User: The target is a DUF4097 family beta strand repeat-containing protein from Gammaproteobacteria, and the binder is a nanobody; each is numbered sequentially along the chain shown.
Target sequence: MRIQQRRGERMQIKTKDGQININGRVFKGTHITIRDGEIIVDGVIQDGDPLSDLNVTIHGDVERIETTAGKVTANRAGSIRTKSGDVECGDVSGDVKTMSGDIECGAVGGGVETMSGDIRHR
Starting nanobody sequence: QVQLQESGGGLVQPGGSLRLSCIASGRTLDDYIVGWFRQVPGKERTFVSGIIGDWGVTYYVNSVKGRFTISRDRAKNTVYLQMNSLKPEDTAVYYCAAEDFWTGEEYWGQGTQVTVSS

Predicted starting complex, target first:
Amino acid sequence: MRIQQRRGERMQIKTKDGQININGRVFKGTHITIRDGEIIVDGVIQDGDPLSDLNVTIHGDVERIETTAGKVTANRAGSIRTKSGDVECGDVSGDVKTMSGDIECGAVGGGVETMSGDIRHR
Amino acid sequence: QVQLQESGGGLVQPGGSLRLSCIASGRTLDDYIVGWFRQVPGKERTFVSGIIGDWGVTYYVNSVKGRFTISRDRAKNTVYLQMNSLKPEDTAVYYCAAEDFWTGEEYWGQGTQVTVSS
């Protein structure tokens, strides 16, 4: 659509496959971008009211998660990077980084970095 | 902070092609959502196409799908808009813009004119 003024919650998620639930709405796709309530799935802007307090569940593995706020739940992940968003998942093959968001996951194959967020991992 | 410089505009006949370039300096575009916008005098600036940093996802407004291709050369920190099968309706000033994914801050180029006319 268009680049918008700075607003709030932003997420970018790349899945391998699977079904994506965003605040109760169900999508199918591999590339999800959410910014200021707007949802883009595989390059297609989705209709609907702007969303806030994002709660995203991926029923499957993800390659990459980047989030500024909100919550993401997934199976295994490739890499995780968050500002203040929370993430819950299984094993992470790559890096896990947060500023102040909380991350709960399994084993981490790469590095683990936080400024003030909690990272609980095996 | 990023600074953006567009180039590649010009006069072309209907059915012709142009390639616009948007060179970024100051920061790599990896954490930016980069887009092309266009503006006809007296009208609002409208979205044309976008690309998400190093994720590889591209978007297009319906009127340009199949005719325009956005791409990125990471090594040159440059985003391109290849415009094929140009129509008089594509005549506008084209702007490159970048939005920082993490902060939402927007940066704009100064624009480059594209004129499609017989």
């Amino acid at each position: 659509m268009r680049i918008q003024q700075r607003r709030g919650e932003r997420m970018q998620i790349k899945t391998k496959d699977g079904q994506i639930n965003i605040n109760g709405r169900v999508f199918k796709g591999t590339h999800i971008t959410i910014r200021d309530g707007e949802i883009i799935v595989d390059g297609v802007i989705q209709d609907g009211d702007p969303l806030s307090d994002l709660n995203v569940t991926i029923h499957g593995d993800v390659e990459r998660i980047e989030t500024t706020a909100g919550k993401v739940t997934a199976n295994r992940a490739g890499s995780i990077r968050t500002k203040s968003g929370d993430v819950e998942c299984g094993d992470v093959s790559g890096d896990v980084k947060t500023m102040s968001g909380d991350i709960e996951c399994g084993a981490v194959g790469g590095g683990v970095e936080t400024m003030s967020g909690d990272i609980r991992h095996r | 902070q990023v600074q953006l410089q567009e180039s590649g505009g010009g006069l072309v006949q209907p059915g012709g092609s142009l390639r616009l370039s948007c060179i970024a300096s100051g920061r790599t575009l990896d954490d930016y959502i980069v887009g092309w916008f266009r503006q006809v005098p007296g009208k609002e600036r409208t979205f044309v196409s976008g690309i998400i940093g190093d994720w590889g996802v591209t978007y297009y407004v319906n009127s340009v799908k199949g005719r325009f291709t956005i791409s990125r050369d990471r090594a040159k920190n440059t985003v391109y808009l290849q415009m094929n099968s140009l129509k008089p309706e594509d005549t506008a000033v084209y702007y490159c813009a970048a939005e920082d994914f993490w902060t939402g801050e927007e940066y704009w180029g100064q624009g480059t004119q594209v004129t499609v006319s017989s």
Every structure and every binding outcome discussed here comes from a computer model, not from an experiment. The first round makes one substitution in CDR3, Glu105 to Thr. How does it fare?

Reply: It comes out about level with the starting design in the prediction, so the start remains the working design. The binder's Glu105 only grazes the target's Arg6, and Thr105 has no lasting contact. Glutamate could in principle attract an arginine, but a touch this light probably contributes little.

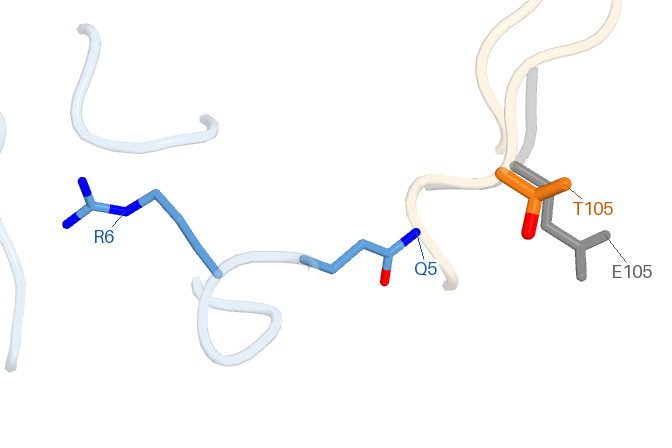
Close-up of Glu105 to Thr, with the old side chain gray, the new one orange and the target's Gln5 and Arg6 blue. Here and below, any dashes link polar atoms that lie close in one sampled model; a bond that most other predictions lack is treated as absent in the text.

User: The next round changes Trp102 to Phe, also in CDR3. One aromatic ring replaces another. What happens?

Reply: This substitution is expected to hurt binding badly, and the working design stays as it was. Trp102 lies against the target's Glu66, Thr67, Thr68, Arg81 and Lys83. With Phe102 the model finds no placement it can trust, so there are no new contacts to read. Phenylalanine keeps an aromatic ring but is smaller, and probably cannot cover the same surface.

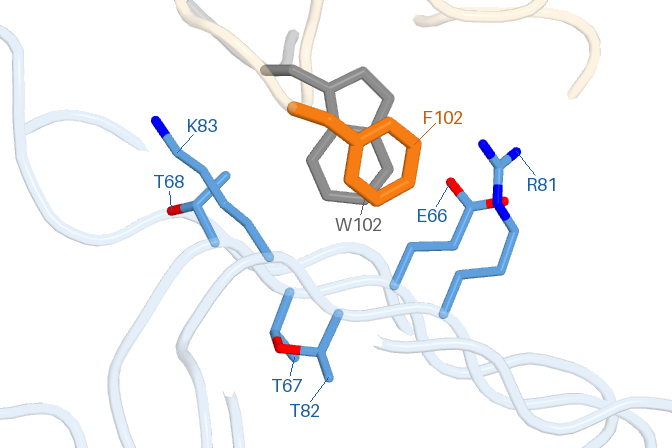
Close-up of Trp102 to Phe, with the target's Glu66, Thr67, Thr68, Arg81, Thr82 and Lys83.

User: Now Gly104 to Arg, two positions further along CDR3. Does a long, charged side chain fit there?

Reply: It underperforms the working design by a wide margin in silico and is not kept. Gly104 sits lightly beside the target's Gln4, Gln5, Arg6 and Arg10. The arginine variant has no reliable predicted pose. A likely reason is that it brings bulk and positive charge towards target arginines, which are positive too.

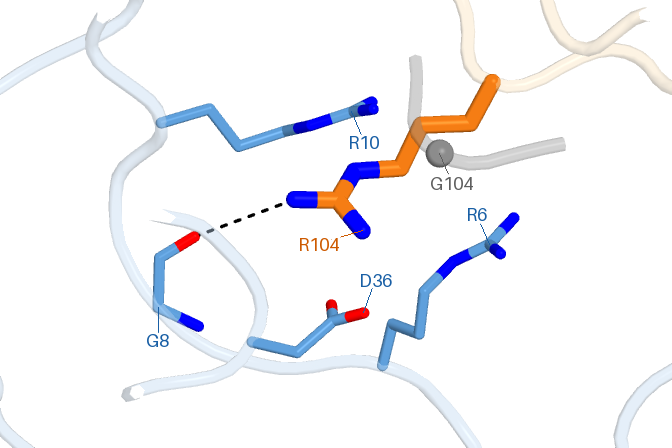
Close-up of Gly104 to Arg, with the target's Arg6, Gly8, Arg10 and Asp36.

User: At the start of CDR3, Ala97 becomes Leu. Does the larger greasy side chain matter?

Reply: Hardly at all: the prediction puts it roughly even with the working design, which is left unchanged. Neither Ala97 nor Leu97 makes a lasting contact with the target, so the extra bulk appears to gain nothing at the interface.

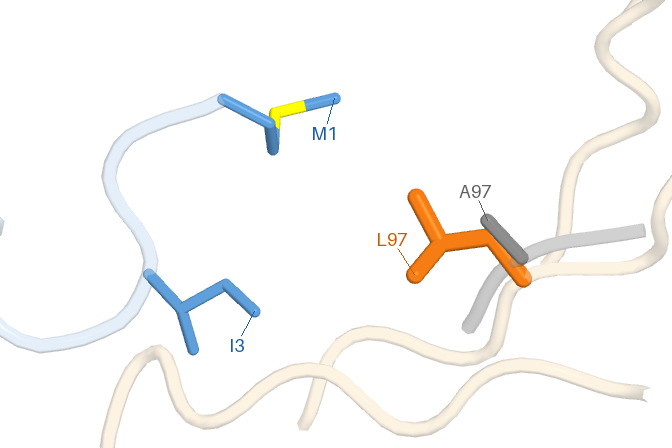
Close-up of Ala97 to Leu, with the target's Met1 and Ile3.

User: This round pairs two substitutions, Ile52 to Leu in CDR2 and Trp102 to Phe in CDR3. How does the pair do?

Reply: The pair falls far behind the working design in the prediction and is set aside. Ile52 rests on the target's Thr33, while Trp102 covers the patch from Glu66 to Lys83. The model cannot place the double variant dependably. Trp102 to Phe alone was already predicted to be very damaging, so this round says little about leucine at position 52.

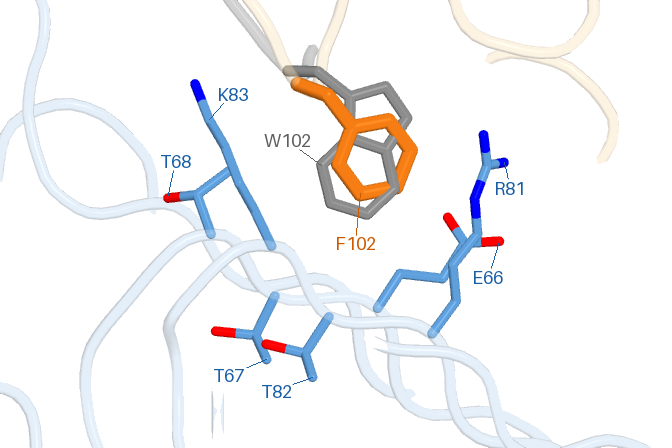
Close-up of Trp102 to Phe, with the target's Glu66, Thr67, Thr68, Arg81, Thr82 and Lys83.

User: In CDR1, Val34 becomes Pro. What does the model make of that?

Reply: Binding is expected to suffer, plainly though not drastically, and the working design stands. Val34 has no steady contact with the target, so lost contacts cannot explain the result. Proline restricts the backbone, and it may disturb the shape of the loop; the variant has no dependable pose to check this against.

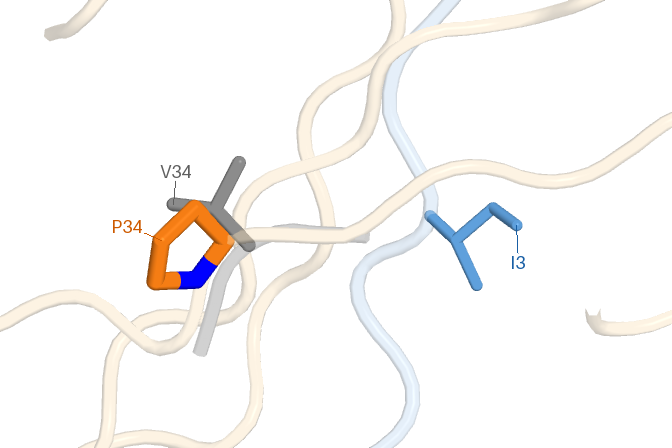
Close-up of Val34 to Pro, with the target's Ile3.

User: The neighbouring residue gets the same treatment: Ile33 to Pro. Is the outcome similar?

Reply: It is in the same direction but larger, with the variant well behind the working design in silico. Ile33 makes only slight contact with the target's Arg35, too little to account for such a drop. Proline's stiff backbone is again the likelier culprit, and again the model gives no trustworthy pose. Ile33 stays.

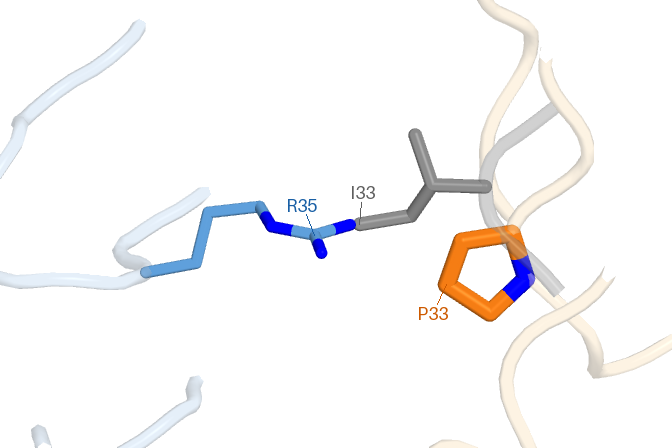
Close-up of Ile33 to Pro, with the target's Arg35.

User: Back to CDR3, with Trp102 to Ala. What if the ring is removed altogether?

Reply: The substitution is predicted to be heavily damaging, and the working design keeps its tryptophan. Trp102 spans Glu66, Thr67, Thr68, Arg81 and Lys83 on the target; alanine is far too small to reach across them, and no credible pose emerges. Both smaller replacements, Phe and Ala, fare very poorly here, which suggests that the full size of tryptophan matters.

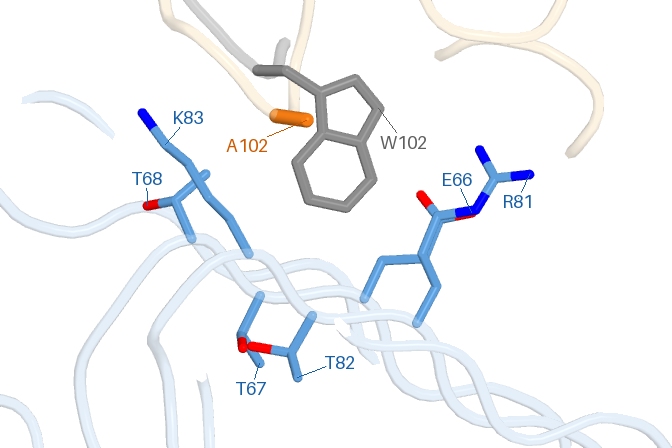
Close-up of Trp102 to Ala, with the target's Glu66, Thr67, Thr68, Arg81, Thr82 and Lys83.

User: Two substitutions come together here: Thr58 to Val in CDR2 and Phe101 to Val in CDR3. Where does that land?

Reply: Far behind the working design, according to the prediction, so neither is carried forward. Thr58 merely brushes the target's Gly43, whereas Phe101 lies against Arg10, Met11, Gln12 and Glu66. Losing the aromatic ring looks the more serious change, but this round cannot separate the two, and the variant's pose is too uncertain to help.

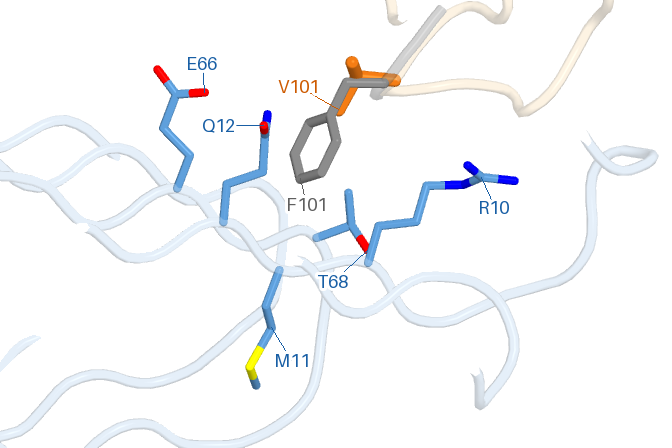
Close-up of Phe101 to Val, the variant laid onto the earlier design's pose, with the target's Arg10, Met11, Gln12, Glu66 and Thr68.

User: Glu99 to Asp, in CDR3, keeps the negative charge but shortens the side chain. Does that matter?

Reply: It does: the variant outperforms the working design in silico and replaces it, so Asp99 is carried forward. Both acids form salt bridges with the target's Arg10 and Arg35, and both sit near the like-charged Asp36. Around Asp99, the binder's Ile33 now rests on Arg35, Tyr59 reaches Ile45, and the backbone of Asp100 hydrogen-bonds to Arg10. Perhaps the shorter acid keeps the charge pairing while letting its neighbours settle closer.

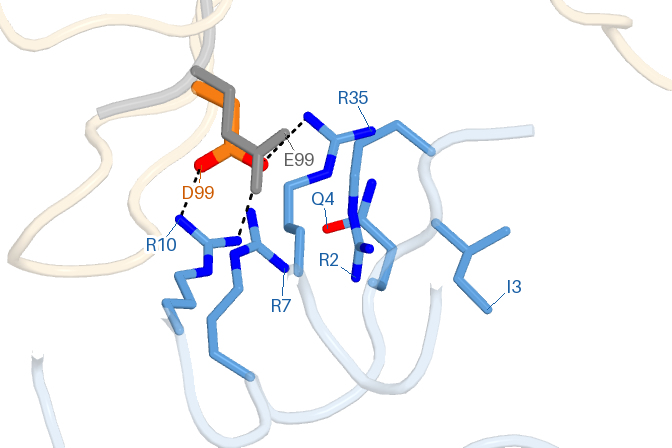
Close-up of Glu99 to Asp, with the target's Arg2, Ile3, Gln4, Arg7, Arg10 and Arg35.

User: With Asp99 in place, two tryptophans change at once: Trp55 to Phe in CDR2 and Trp102 to Phe in CDR3. What is the result?

Reply: The double variant comes out far behind in the prediction, and the working design keeps both tryptophans. Trp55 covers the target's Gln12, Ile13, Lys14, Arg64 and Glu66. Trp102 lies over Glu66, Thr68, Arg81, Thr82 and Lys83, and its backbone hydrogen-bonds to Lys83. No firm pose survives. The loss at 102 matches earlier rounds; the share due to 55 is not resolved here.

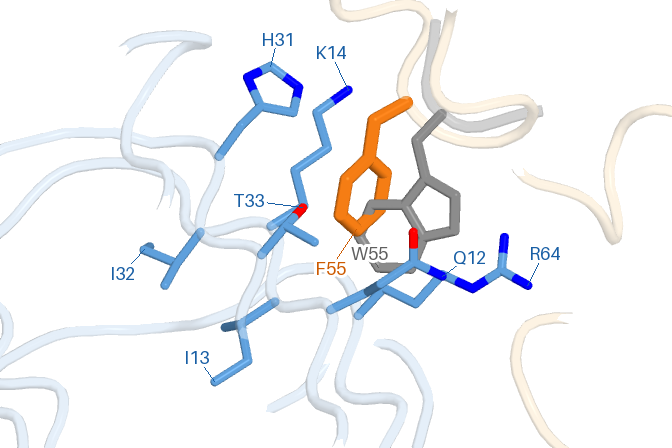
Close-up of Trp55 to Phe, with the target's Gln12, Ile13, Lys14, His31, Ile32, Thr33 and Arg64.

User: Another pair: Tyr59 to Lys in CDR2 and Phe101 to Ala in CDR3. How do they do together?

Reply: Together they are expected to hurt severely, and both are dropped. Tyr59 sits against the target's Ile40, Gly43 and Ile45, a mostly greasy spot where a charged lysine seems a poor match. Phe101 touches Arg10, Met11, Gln12, Glu66 and Thr68, and alanine gives up most of that bulk. The blame cannot be divided between them, since the model offers no reliable pose.

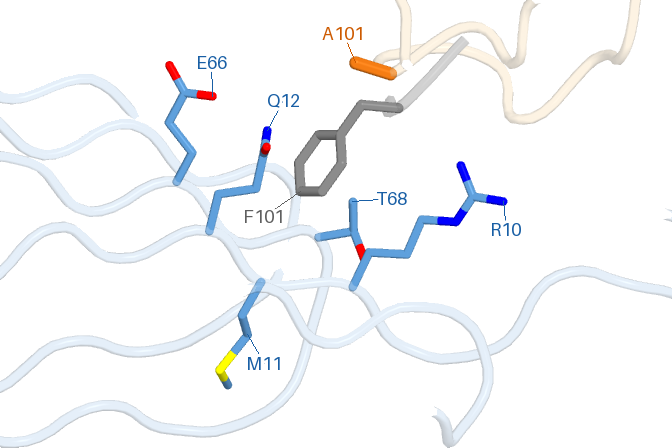
Close-up of Phe101 to Ala, the variant laid onto the earlier design's pose, with the target's Arg10, Met11, Gln12, Glu66 and Thr68.

User: Position 59 changes again, this time Tyr59 to Leu, along with Glu105 to Thr in CDR3. Which way does it go?

Reply: The pair comes out ahead in the prediction, so Leu59 and Thr105 both join Asp99 in the working design. Leu59 keeps the contacts with Ile40, Gly43 and Ile45, and a greasy side chain plausibly suits the two isoleucines. Position 105 has no steady contact before or after. Glu105 to Thr alone was neutral on the starting design, which hints that Leu59 matters more, but the pair is not separated on this background.

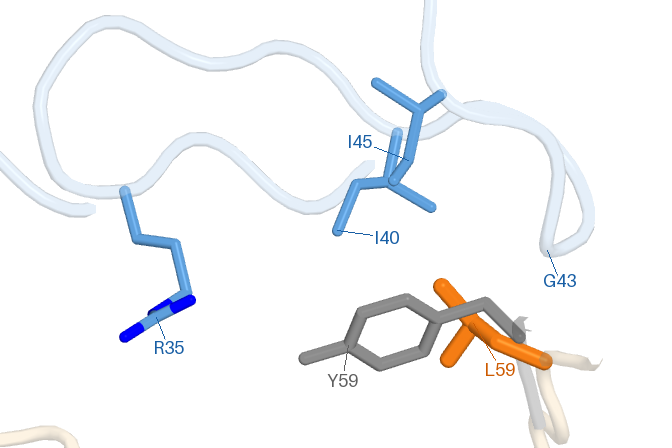
Close-up of Tyr59 to Leu, with the target's Arg35, Ile40, Gly43 and Ile45.

User: Now Trp55 to Phe in CDR2, on its own. What does the model say?

Reply: It underperforms badly in silico, and Trp55 stays in the working design. Phe55 still meets the target's Gln12, Ile13 and Arg64 and picks up His31, but it loses Lys14 and Glu66. The smaller ring probably covers less of the surface, though the contacts alone do not explain so large a drop.

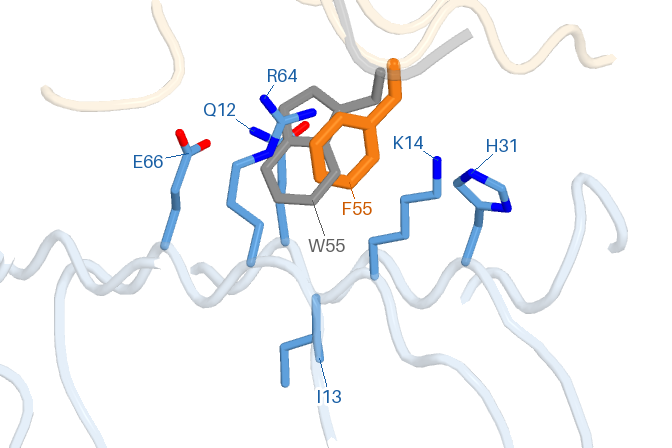
Close-up of Trp55 to Phe, with the target's Gln12, Ile13, Lys14, His31, Arg64 and Glu66.

User: In CDR1, Asp31 becomes Gly. Is the acid needed?

Reply: The prediction suggests so: the glycine variant lands far behind the working design and is rejected. Asp31 forms a salt bridge with the target's Arg81, despite sitting near the like-charged Glu66. Gly31 touches nothing steadily. Elsewhere Trp55 gains His31 and Asp99 gains Ile3, but the hydrogen bond from Phe101's backbone to Arg10 disappears. Losing the charge pairing with Arg81 is the likeliest cause.

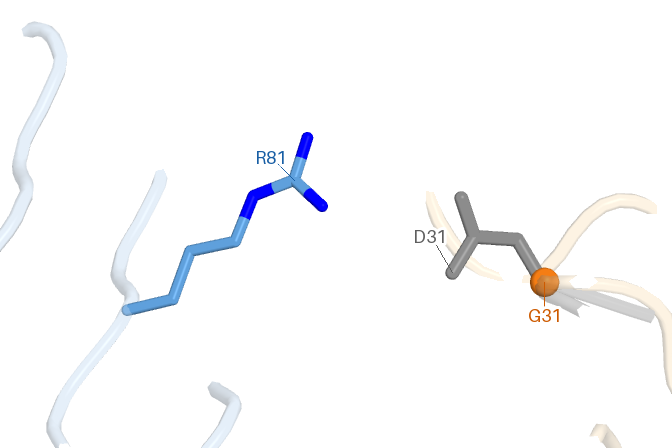
Close-up of Asp31 to Gly, with the target's Arg81.

User: Phe101 to Val now appears alone. How does it compare?

Reply: It is expected to be far worse than the working design, which keeps Phe101. That phenylalanine lies against Arg10, Met11, Gln12, Glu66 and Thr68 on the target, and its backbone hydrogen-bonds to Arg10. Valine is smaller and has no ring, so it probably fills the spot poorly; the model cannot settle on a pose for it.

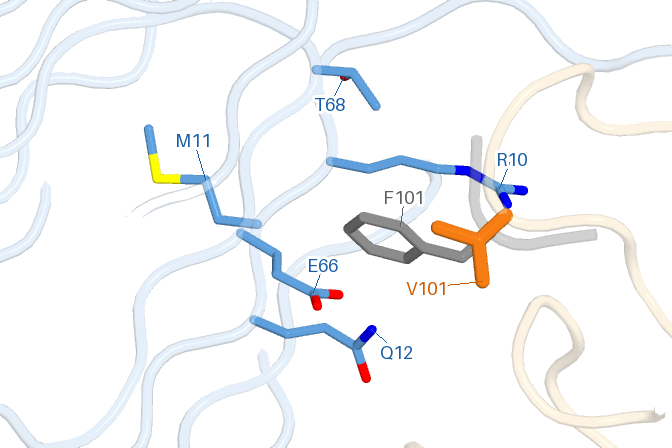
Close-up of Phe101 to Val, the variant laid onto the earlier design's pose, with the target's Arg10, Met11, Gln12, Glu66 and Thr68.

User: Late in CDR3, Thr105 becomes Val and Glu106 becomes Thr. Does this pair shift anything?

Reply: Not noticeably: it is predicted to be on a par with the working design, which stays as it is. Position 105 makes no steady contact either way, and Glu106 gives up only faint touches on Met1, Arg2, Ile3, Gln4 and Arg35. Trp55 gains His31 and the backbone of Thr103 hydrogen-bonds to Arg7, with no clear benefit overall.

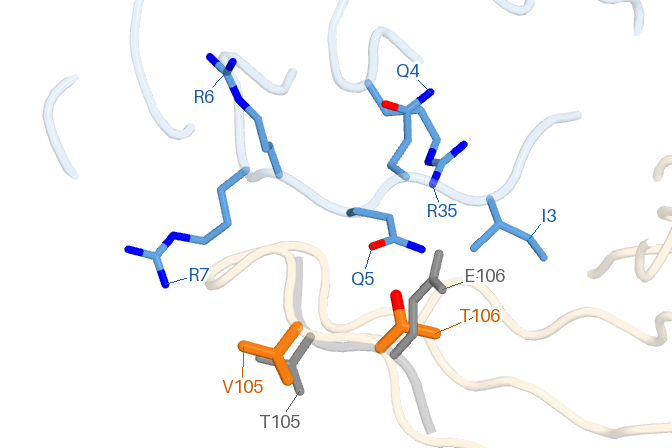
Close-up of Glu106 to Thr and Thr105 to Val, with the target's Ile3, Gln4, Gln5, Arg6, Arg7 and Arg35.

User: That completes the rounds. Which design is the overall best?

Reply: The one carrying Tyr59 to Leu, Glu99 to Asp and Glu105 to Thr, which is predicted to be far ahead of the start.
Final nanobody sequence: QVQLQESGGGLVQPGGSLRLSCIASGRTLDDYIVGWFRQVPGKERTFVSGIIGDWGVTLYVNSVKGRFTISRDRAKNTVYLQMNSLKPEDTAVYYCAADDFWTGTEYWGQGTQVTVSS

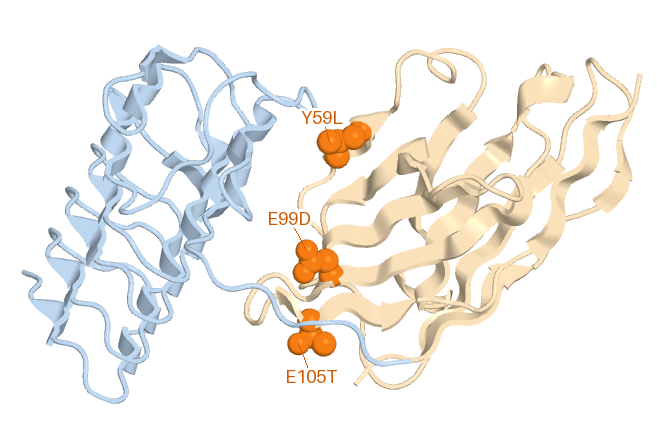
The whole final complex, with the target pale blue, the binder pale orange and the side chains that differ from the start shown as orange spheres.

User: What, then, does this target want from a binder?

Reply: The predictions favor large aromatic side chains at three binder positions: Trp55, Phe101 and Trp102. Phe is too little at 55 and 102, as is Ala at 102 and Val at 101. They also favor acids facing the target's arginines. Asp31 pairs with Arg81, and losing it is costly; at 99 both acids pair with Arg10 and Arg35, with Asp preferred over Glu. Asp54 pairs with Arg64 throughout, but is never varied.

Position 59 faces Ile40 and Ile45 and seems to suit a greasy Leu, although that evidence comes from a paired change, as does the poor showing of Lys. Positions 97, 105 and 106 look tolerant, so they offer little to gain from the changes tried.

What to avoid, on these predictions, is proline at 33 or 34, arginine at 104 beside the target's own arginines, and any trimming of the three large aromatics.